# Nanobody edits against an Acinetobacter Csu fimbrial protein

The target is a Csu type fimbrial protein from Acinetobacter, or possibly one domain of it.

Target sequence: MQVMNIHFLRILNLLFSMGLKMFLKIKHFFYSTTVLILLFSSTQTFADCNVSSNGVSFGNYDVFAVNHTDSAGTLTINCSVETPPYTLKLAPGSSGNFSQRKMFKGGDYLAYNIYSDAARTLVWGDGTNSSVTISGQTGTTPEEHTLYGRISAGQNVSVGNYSDTIIVTIVF

Starting nanobody (VHH): EVQLVESGGGVVQPGGSLRLSCVASRIDLSLSVIAWYRQTPGNQRDWLATIIRDRNTEYADSVKGRFTVSRDNAKNTVYLQMNSLRPEDTALYYCRDILRDYWGQGTLVTVSS

Modelled complex:
Amino acid sequence: MQVMNIHFLRILNLLFSMGLKMFLKIKHFFYSTTVLILLFSSTQTFADCNVSSNGVSFGNYDVFAVNHTDSAGTLTINCSVETPPYTLKLAPGSSGNFSQRKMFKGGDYLAYNIYSDAARTLVWGDGTNSSVTISGQTGTTPEEHTLYGRISAGQNVSVGNYSDTIIVTIVF
Amino acid sequence: EVQLVESGGGVVQPGGSLRLSCVASRIDLSLSVIAWYRQTPGNQRDWLATIIRDRNTEYADSVKGRFTVSRDNAKNTVYLQMNSLRPEDTALYYCRDILRDYWGQGTLVTVSS
Repeated sequence: MQVMNIHFLRILNLLFSMGLKMFLKIKHFFYSTTVLILLFSSTQTFADCNVSSNGVSFGNYDVFAVNHTDSAGTLTINCSVETPPYTLKLAPGSSGNFSQRKMFKGGDYLAYNIYSDAARTLVWGDGTNSSVTISGQTGTTPEEHTLYGRISAGQNVSVGNYSDTIIVTIVF
Repeated sequence: EVQLVESGGGVVQPGGSLRLSCVASRIDLSLSVIAWYRQTPGNQRDWLATIIRDRNTEYADSVKGRFTVSRDNAKNTVYLQMNSLRPEDTALYYCRDILRDYWGQGTLVTVSS
């Protein structure tokens, strides 16, 4: 019996920087004058976004099953203000390989992957190595995205709990 | 070619400590999954500990609390700190890159009075 969870949390916020500097030069006077120097500064608006997930739990993996073991999880994007369109990127996990992610227990591993589509044909990654990304845009309500997971059939592995951690990056 | 080289083995009295090192050439150990094993004559290699890229560690019950695996990225080195050593810890110790299935040649640890 094996319970597998993919847990990840990483928030990368883009800092939008705009600066306007104004310098007022005060000409010299013979009488005392209090001059208020007005500095115009632009405030940087930064959306505080929280990316959360319950991960993907595959339940038990049957080493004798002829069918893949599929599961799904949810990423929730909750921002303090309405955002521009964003892109969600997934890291390759501990394997370092988008074509085959791996979850680990002791000295053993199970190959798996995370897909952007229910048919599990498009590997969700960072847009490199034939992986795709997911786009979204929040208003004032949370936005949900589905993590479609698959463990390929026919893997001969020892009993135990296998896990992996994937870093999620949100890019505006 | 990728090479893993273990070092730090030796003779130590029961209750003593040793720190083993696993140094790699041509791969970045911080981007891999490294495990420690040990082997006594006539037996299969026993898994001891694993360190995963994001600092997650796992230990076999027989060594939990006594052994600690760690990584120094600046030195491209994974360590096995072994404390409270017992005669049954006498073995040849190996590091392994699980992702690439590479093994070192091993370093001998002898625990005896």

Numbering runs sequentially along each chain, without an antibody scheme. The site combines strand residues, including Phe104 and Lys105, with small loop residues such as Gly93, Ser94, Ser95, Gly106 and Gly107.

Initially, the binder's Val33, Ile52, Ile98 and Leu99 surround target Phe104, while its Thr50, Arg53, Glu58 and Arg96 hydrogen-bond to the backbone of the target's loops. Each variant edits the template, meaning the best design so far. All structures and binding outcomes here are computed, and none has been measured.

## Ile98Val

Variant Ile98Val shows essentially no change in predicted affinity. Valine keeps this CDR3 position against target Phe104 and Gly107, and neighboring Leu99 picks up target Lys102. The extra carbon of isoleucine appears dispensable. The starting design remains the template.

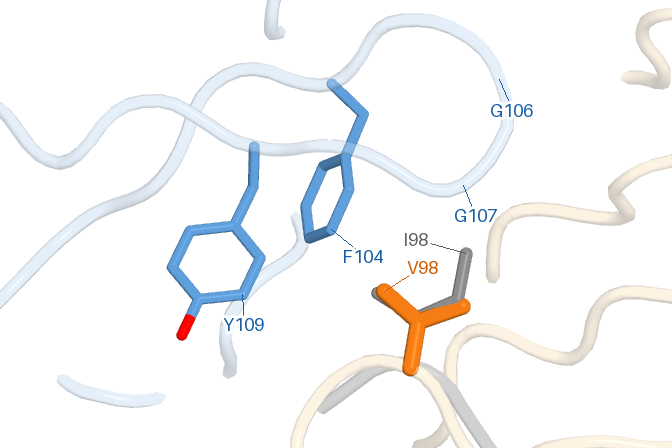
Ile98Val near target Phe104 and Gly107, with the old side chain gray, the new one orange and target residues blue. Each close-up shows one of several predicted models, with close polar atoms joined by dashes; the text follows the consensus of the predictions, so the two can differ.

## Ile52Gln and Glu58Asp

It seems that Ile52Gln with Glu58Asp is favorable to predicted binding. Both lie in CDR2. Gln52 preserves isoleucine's contact with target Phe104 and adds a hydrogen bond to Ser94. Asp58 retains glutamate's bond to the target's Gly106 backbone and now rests against Lys105, forming a salt bridge.

Binder Arg53 gains a backbone hydrogen bond to target Ser94, while Ile98 leaves Phe104. The added polar pairings plausibly explain the gain, though neither edit is tested alone. This variant becomes the template.

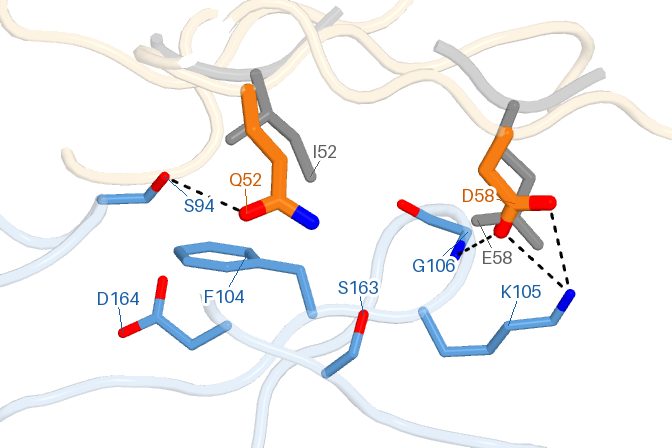
Ile52Gln and Glu58Asp beside target Ser94, Phe104, Lys105 and Gly106.

## Arg96Tyr and Leu99Asp

With Arg96Tyr and Leu99Asp in CDR3, predicted affinity decreases relative to the template. The binder adopts a different pose. Arg96's bond to the target's Gly107 backbone gives way to tyrosine lying against Pro92. Leu99 covers target Ser95 and Phe104, whereas aspartate only grazes Ile167. Losing a polar anchor or putting charge beside an aromatic ring could each explain the shift. Neither edit is kept.

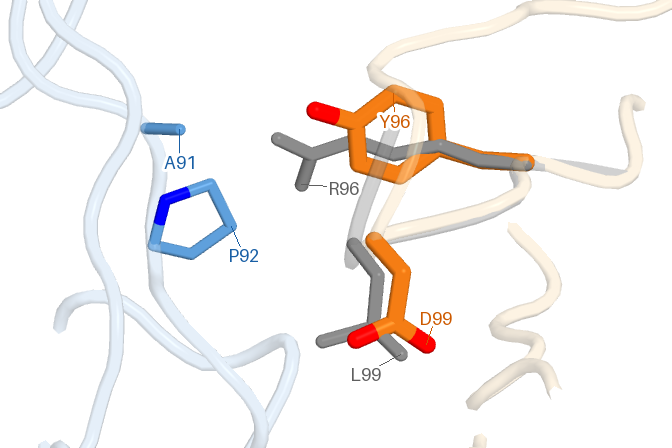
Arg96Tyr and Leu99Asp near target Ala91 and Pro92, with the template overlaid on the variant's pose.

## Val33Phe and Leu99His

With Val33Phe and Leu99His, computed binding comes out much weaker than for the template. No reliable pose emerges, so the new contacts are unknown. In the template, CDR1's Val33 touches target Ser94 and Phe104, and Leu99 meets the same aromatic ring. Replacing both with rings may crowd this patch. The template stands.

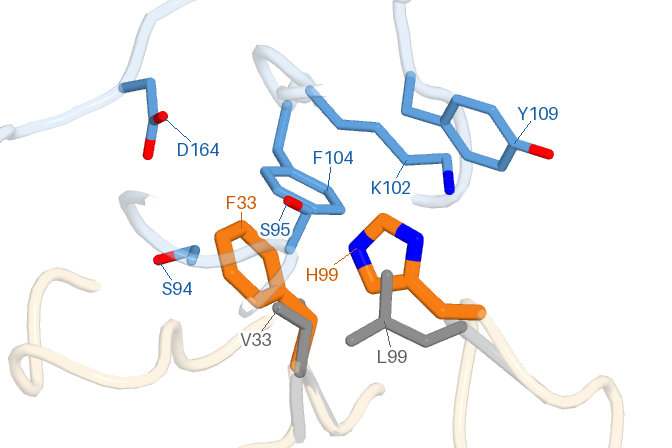
Val33Phe and Leu99His overlaid on the template's pose, near target Ser94, Ser95 and Phe104.

## Thr50Leu and Ile98Ser

Carrying Thr50Leu and Ile98Ser, the binder is predicted to bind far worse. The model cannot place it with confidence. Leucine lacks the hydroxyl that CDR2's Thr50 offers the target's Gly106 backbone, and serine has little of the nonpolar surface that Ile98 sets against target Gly107 and Tyr109. Either loss could matter, and both edits are dropped.

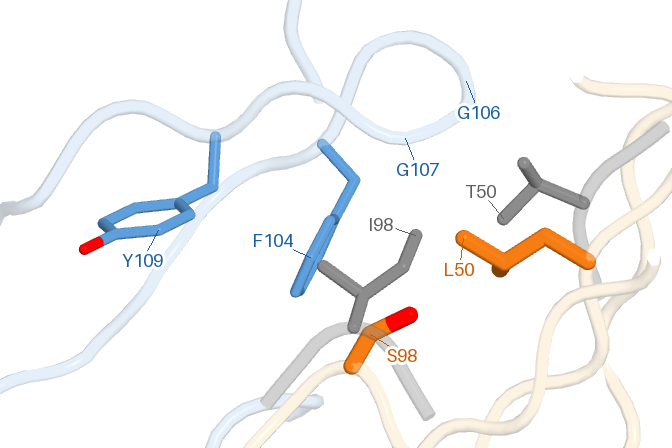
Thr50Leu and Ile98Ser near target Gly106, Gly107 and Tyr109.

## Thr50Arg and Arg53Lys

Variant Thr50Arg with Arg53Lys shows a large loss in predicted affinity. Arg50 still bonds to the target's Gly106 backbone and also reaches Phe104. Lys53 lies against target Gly96, giving up arginine's hydrogen bonds with Gly93 and Ser94.

Binder Trp47 gains target Gly107, but Gln52 leaves Phe104, Asp54 loses its bond to Thr165 and Asp58 no longer rests against Lys105. These scattered losses suggest that CDR2 fits less well as a whole. The template is unchanged.

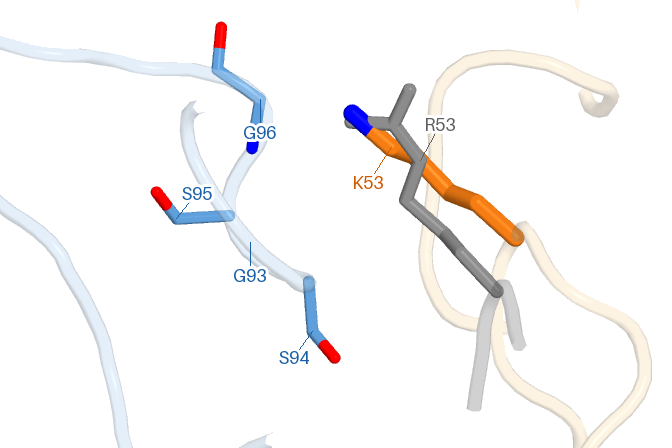
Arg53Lys beside the target loop from Gly93 to Gly96.

## Leu99Phe

Leu99Phe appears strongly unfavorable to predicted binding. Phenylalanine trades leucine's contacts with target Ser95 and Phe104 for Lys102. Binder Arg53 also loses its backbone bond to target Ser94, and Asp58 its packing against Lys105. This single edit suggests that hydrophobicity is not enough here: a rigid ring seems unable to occupy leucine's niche. Leucine stays.

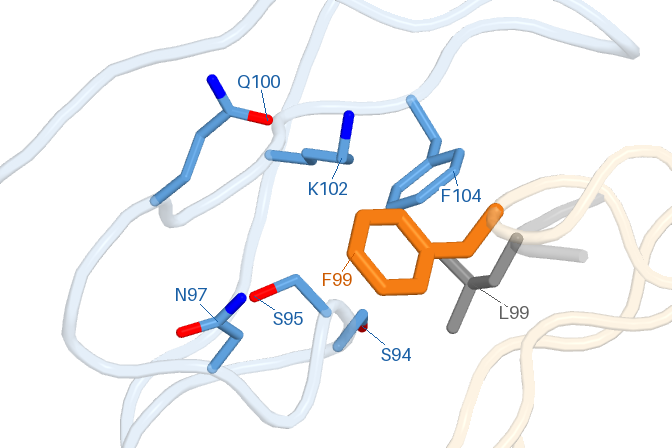
Leu99Phe near target Ser95, Lys102 and Phe104.

## Asp58Arg and Ile98Trp

With Asp58Arg and Ile98Trp, modelled affinity falls far below the template's. No dependable pose is found. Arginine puts a positive charge where Asp58 pairs with target Lys105, and tryptophan adds considerable bulk where Ile98 meets target Gly107 and Tyr109. Repulsion and crowding are both plausible, and the pair is discarded.

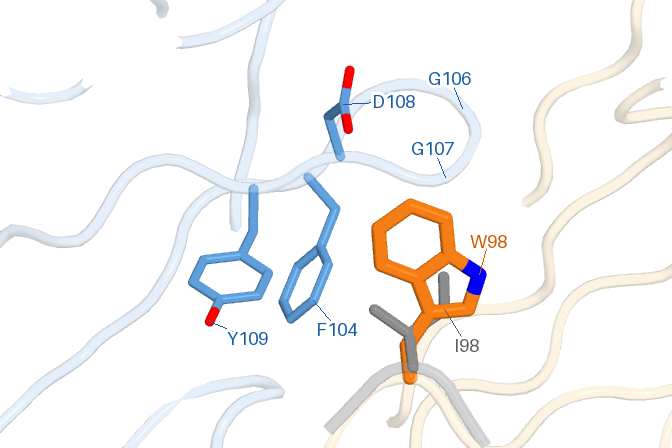
Ile98Trp overlaid on the template's pose, near target Phe104, Gly107 and Tyr109.

## Gln52Thr and Arg53Thr

With Gln52Thr and Arg53Thr, predicted binding comes out about equal to the template's. Thr52 touches target Ser94 but lacks glutamine's hydrogen bond and its reach to Phe104. Thr53 gives up arginine's bond to target Gly93, instead bonding to the Ser94 backbone and resting on Ser95.

Binder Leu99 gains target Tyr109, while Val33 loses Ser94, Asp54 its Thr165 bond and Asp58 its packing on Lys105. The new grip on the serine loop may offset these losses. The template stays as it is.

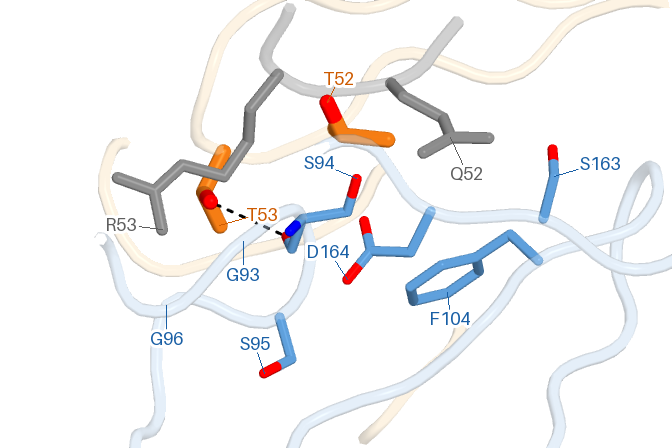
Gln52Thr and Arg53Thr near target Gly93, Ser94, Ser95 and Phe104.

## Val33Phe and Arg53Lys

Carrying Val33Phe and Arg53Lys, the binder is expected to bind far worse than the template. Its placement is too uncertain to read contacts from. In the template, both positions meet target Ser94, with Val33 also on Phe104 and Arg53 bonded to Gly93. Each edit has appeared in another much weaker variant, but never alone, so responsibility cannot be assigned. Neither is retained.

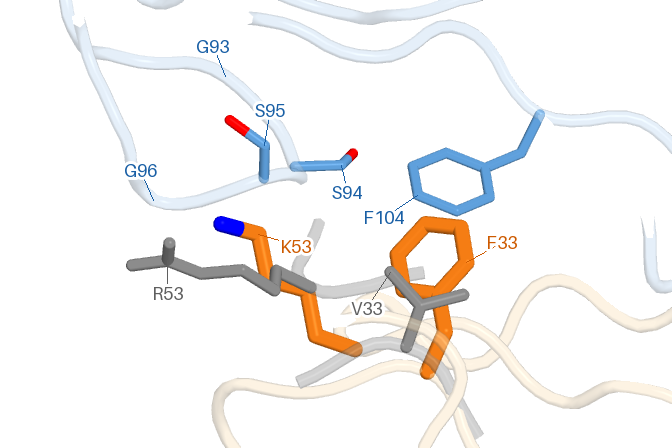
Val33Phe and Arg53Lys near target Gly93, Ser94 and Phe104.

## Gln52Asp and Leu99Met

Variant Gln52Asp with Leu99Met shows a loss in computed affinity. Asp52 stays against target Phe104 but lacks glutamine's bond to Ser94. Met99 keeps leucine's partners and adds target Ser94 and Lys102, including a backbone bond to the latter.

Meanwhile, binder Val33 loses its contact with target Ser94, Arg53 its backbone bond to that serine, and Ile98 its contact with Tyr109. Methionine's wider reach apparently does not compensate for these losses, or for a carboxylate beside the ring. The template holds.

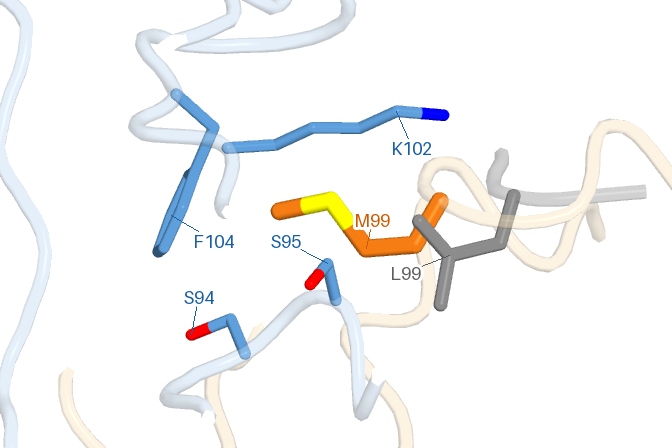
Leu99Met near target Ser94, Ser95, Lys102 and Phe104.

## Asp54Leu

Placed in the template, Asp54Leu seems favorable to predicted binding. This CDR2 position exchanges a hydrogen bond to target Thr165 for packing against both Thr165 and Ile167. The threonine methyl and the isoleucine side chain form a nonpolar patch, which leucine can probably cover without the cost of stripping water from a charge. This variant is the new template.

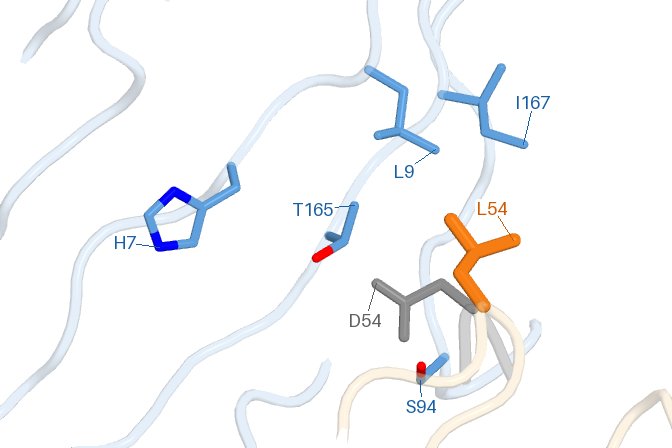
Asp54Leu beside target Thr165 and Ile167.

## Val33Ala and Arg53Ser

With Val33Ala and Arg53Ser, predicted affinity decreases. Ala33 keeps target Phe104 but no longer reaches Ser94. Ser53 only brushes target Gly93 and Ser94, where arginine makes hydrogen bonds. Although binder Leu99 gains target Tyr109, the smaller side chains probably leave the serine loop poorly held. Both edits are set aside.

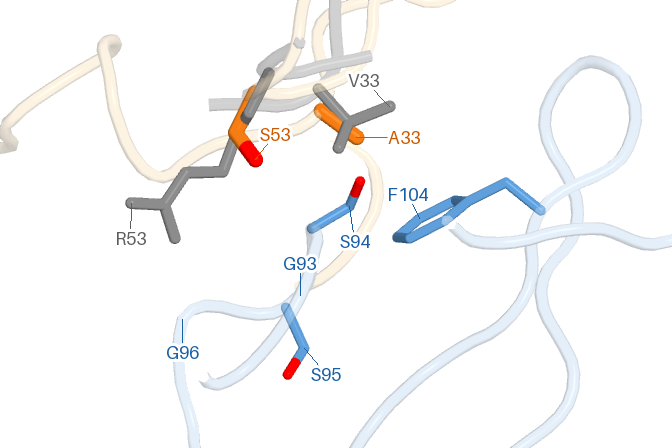
Val33Ala and Arg53Ser near target Gly93, Ser94 and Phe104.

## Gln52Thr and Leu54Asn

With Gln52Thr and Leu54Asn, modelled binding comes out weaker than for the template. Gln52 in this template touches target Phe104 and bonds to Ser94 and the Ser163 backbone; threonine merely skims Ser94. Asn54 replaces leucine's packing on target Thr165 and Ile167 with a bond to the Thr165 backbone. This fits a nonpolar preference at 54, though Thr52, tolerated earlier alongside Thr53, may also contribute. The template is retained.

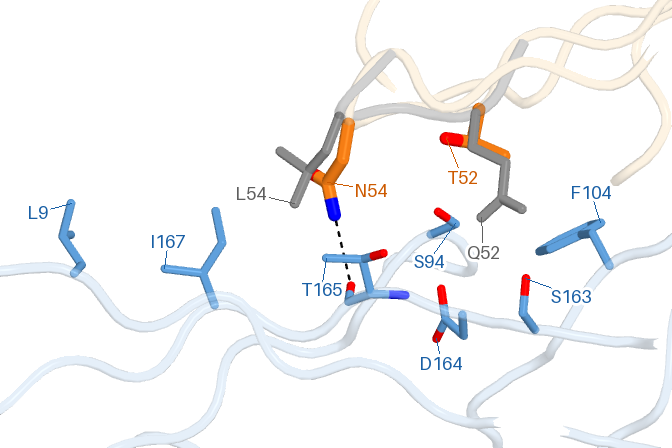
Gln52Thr and Leu54Asn near target Ser94, Ser163, Thr165 and Ile167.

## Asp58Trp

Carrying Asp58Trp, the binder is predicted to bind far worse. No convincing pose results. Tryptophan cannot replace the salt bridge to target Lys105, and its bulk may disrupt the bond to the Gly106 backbone. This single edit shows how sensitive the position is, without separating charge from size. Aspartate stays.

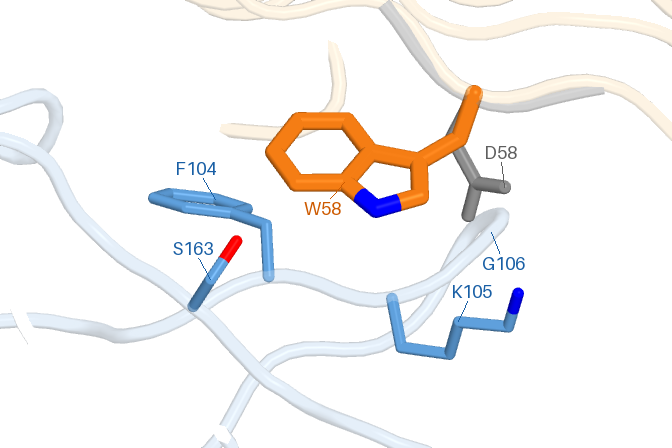
Asp58Trp overlaid on the template's pose, near target Lys105 and Gly106.

## Leu31Arg and Asn56Ser

Variant Leu31Arg with Asn56Ser leaves predicted affinity about the same. CDR1 position 31 hardly meets target Ser94 with either side chain. In CDR2, serine loses Asn56's hydrogen bond to target Thr165 and finds no lasting partner, suggesting that this bond contributes little. The edits are not carried forward.

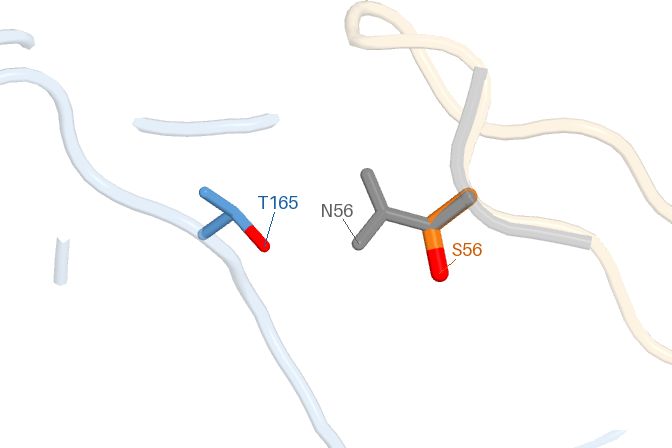
Asn56Ser near target Thr165.

## Arg55Asp and Asn56Asp

The pair Arg55Asp and Asn56Asp appears favorable to computed binding. CDR2 position 55 has no persistent target contact before or after, and Asp56 keeps asparagine's bond to target Thr165. Binder Arg53 loses its bond to the target's Gly93 backbone. The contacts do not explain the gain; the added negative charge might suit the site's lysines or alter the loop's shape. Both edits are kept.

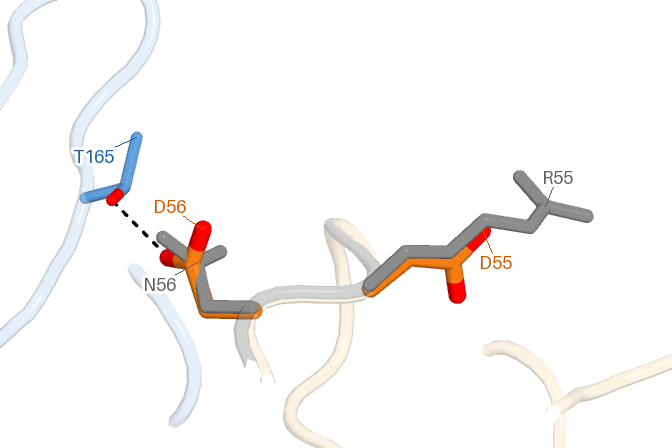
Arg55Asp and Asn56Asp near target Thr165.

## The resulting design

The best design carries Ile52Gln, Asp54Leu, Arg55Asp, Asn56Asp and Glu58Asp, all in CDR2. It is predicted to bind far better than the starting nanobody, with a confidently modelled interface.

Final sequence: EVQLVESGGGVVQPGGSLRLSCVASRIDLSLSVIAWYRQTPGNQRDWLATIQRLDDTDYADSVKGRFTVSRDNAKNTVYLQMNSLRPEDTALYYCRDILRDYWGQGTLVTVSS

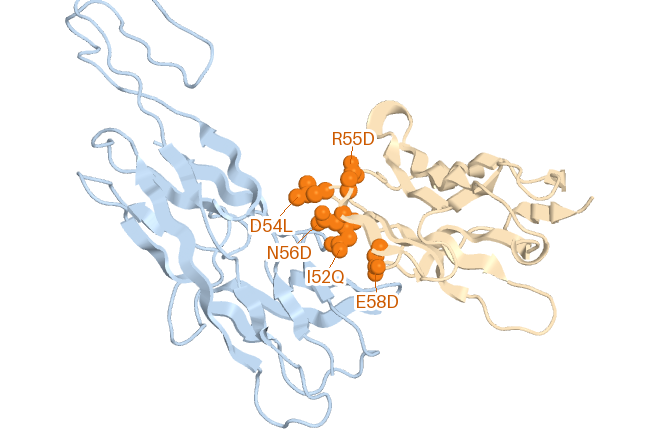
The final complex, with the target pale blue, the binder pale orange and side chains that differ from the start as orange spheres.

## What the target wants from a binder

The predictions favor moderately sized aliphatic side chains around target Phe104: binder Val33, Leu99, and isoleucine or valine at 98. Leucine at 54 extends this nonpolar coverage to target Thr165 and Ile167, the clearest gain from a single edit.

Around that core, they favor well-matched polar partners. Binder Gln52 and Arg53 hold target Ser94, with paired threonines a comparable alternative in an earlier template. Thr50 and Arg96 bond to the backbone of target Gly106 and Gly107, and Trp47 rests on Gly106. Asp58 pairs with target Lys105, and aspartates at 55 and 56 are favored together, for uncertain reasons.

The clearest things to avoid are phenylalanine at 99 and tryptophan at 58. Predictions from paired edits also caution against rings at 33 or 98, lysine at 53, replacing Thr50 and reversing the charge at 58.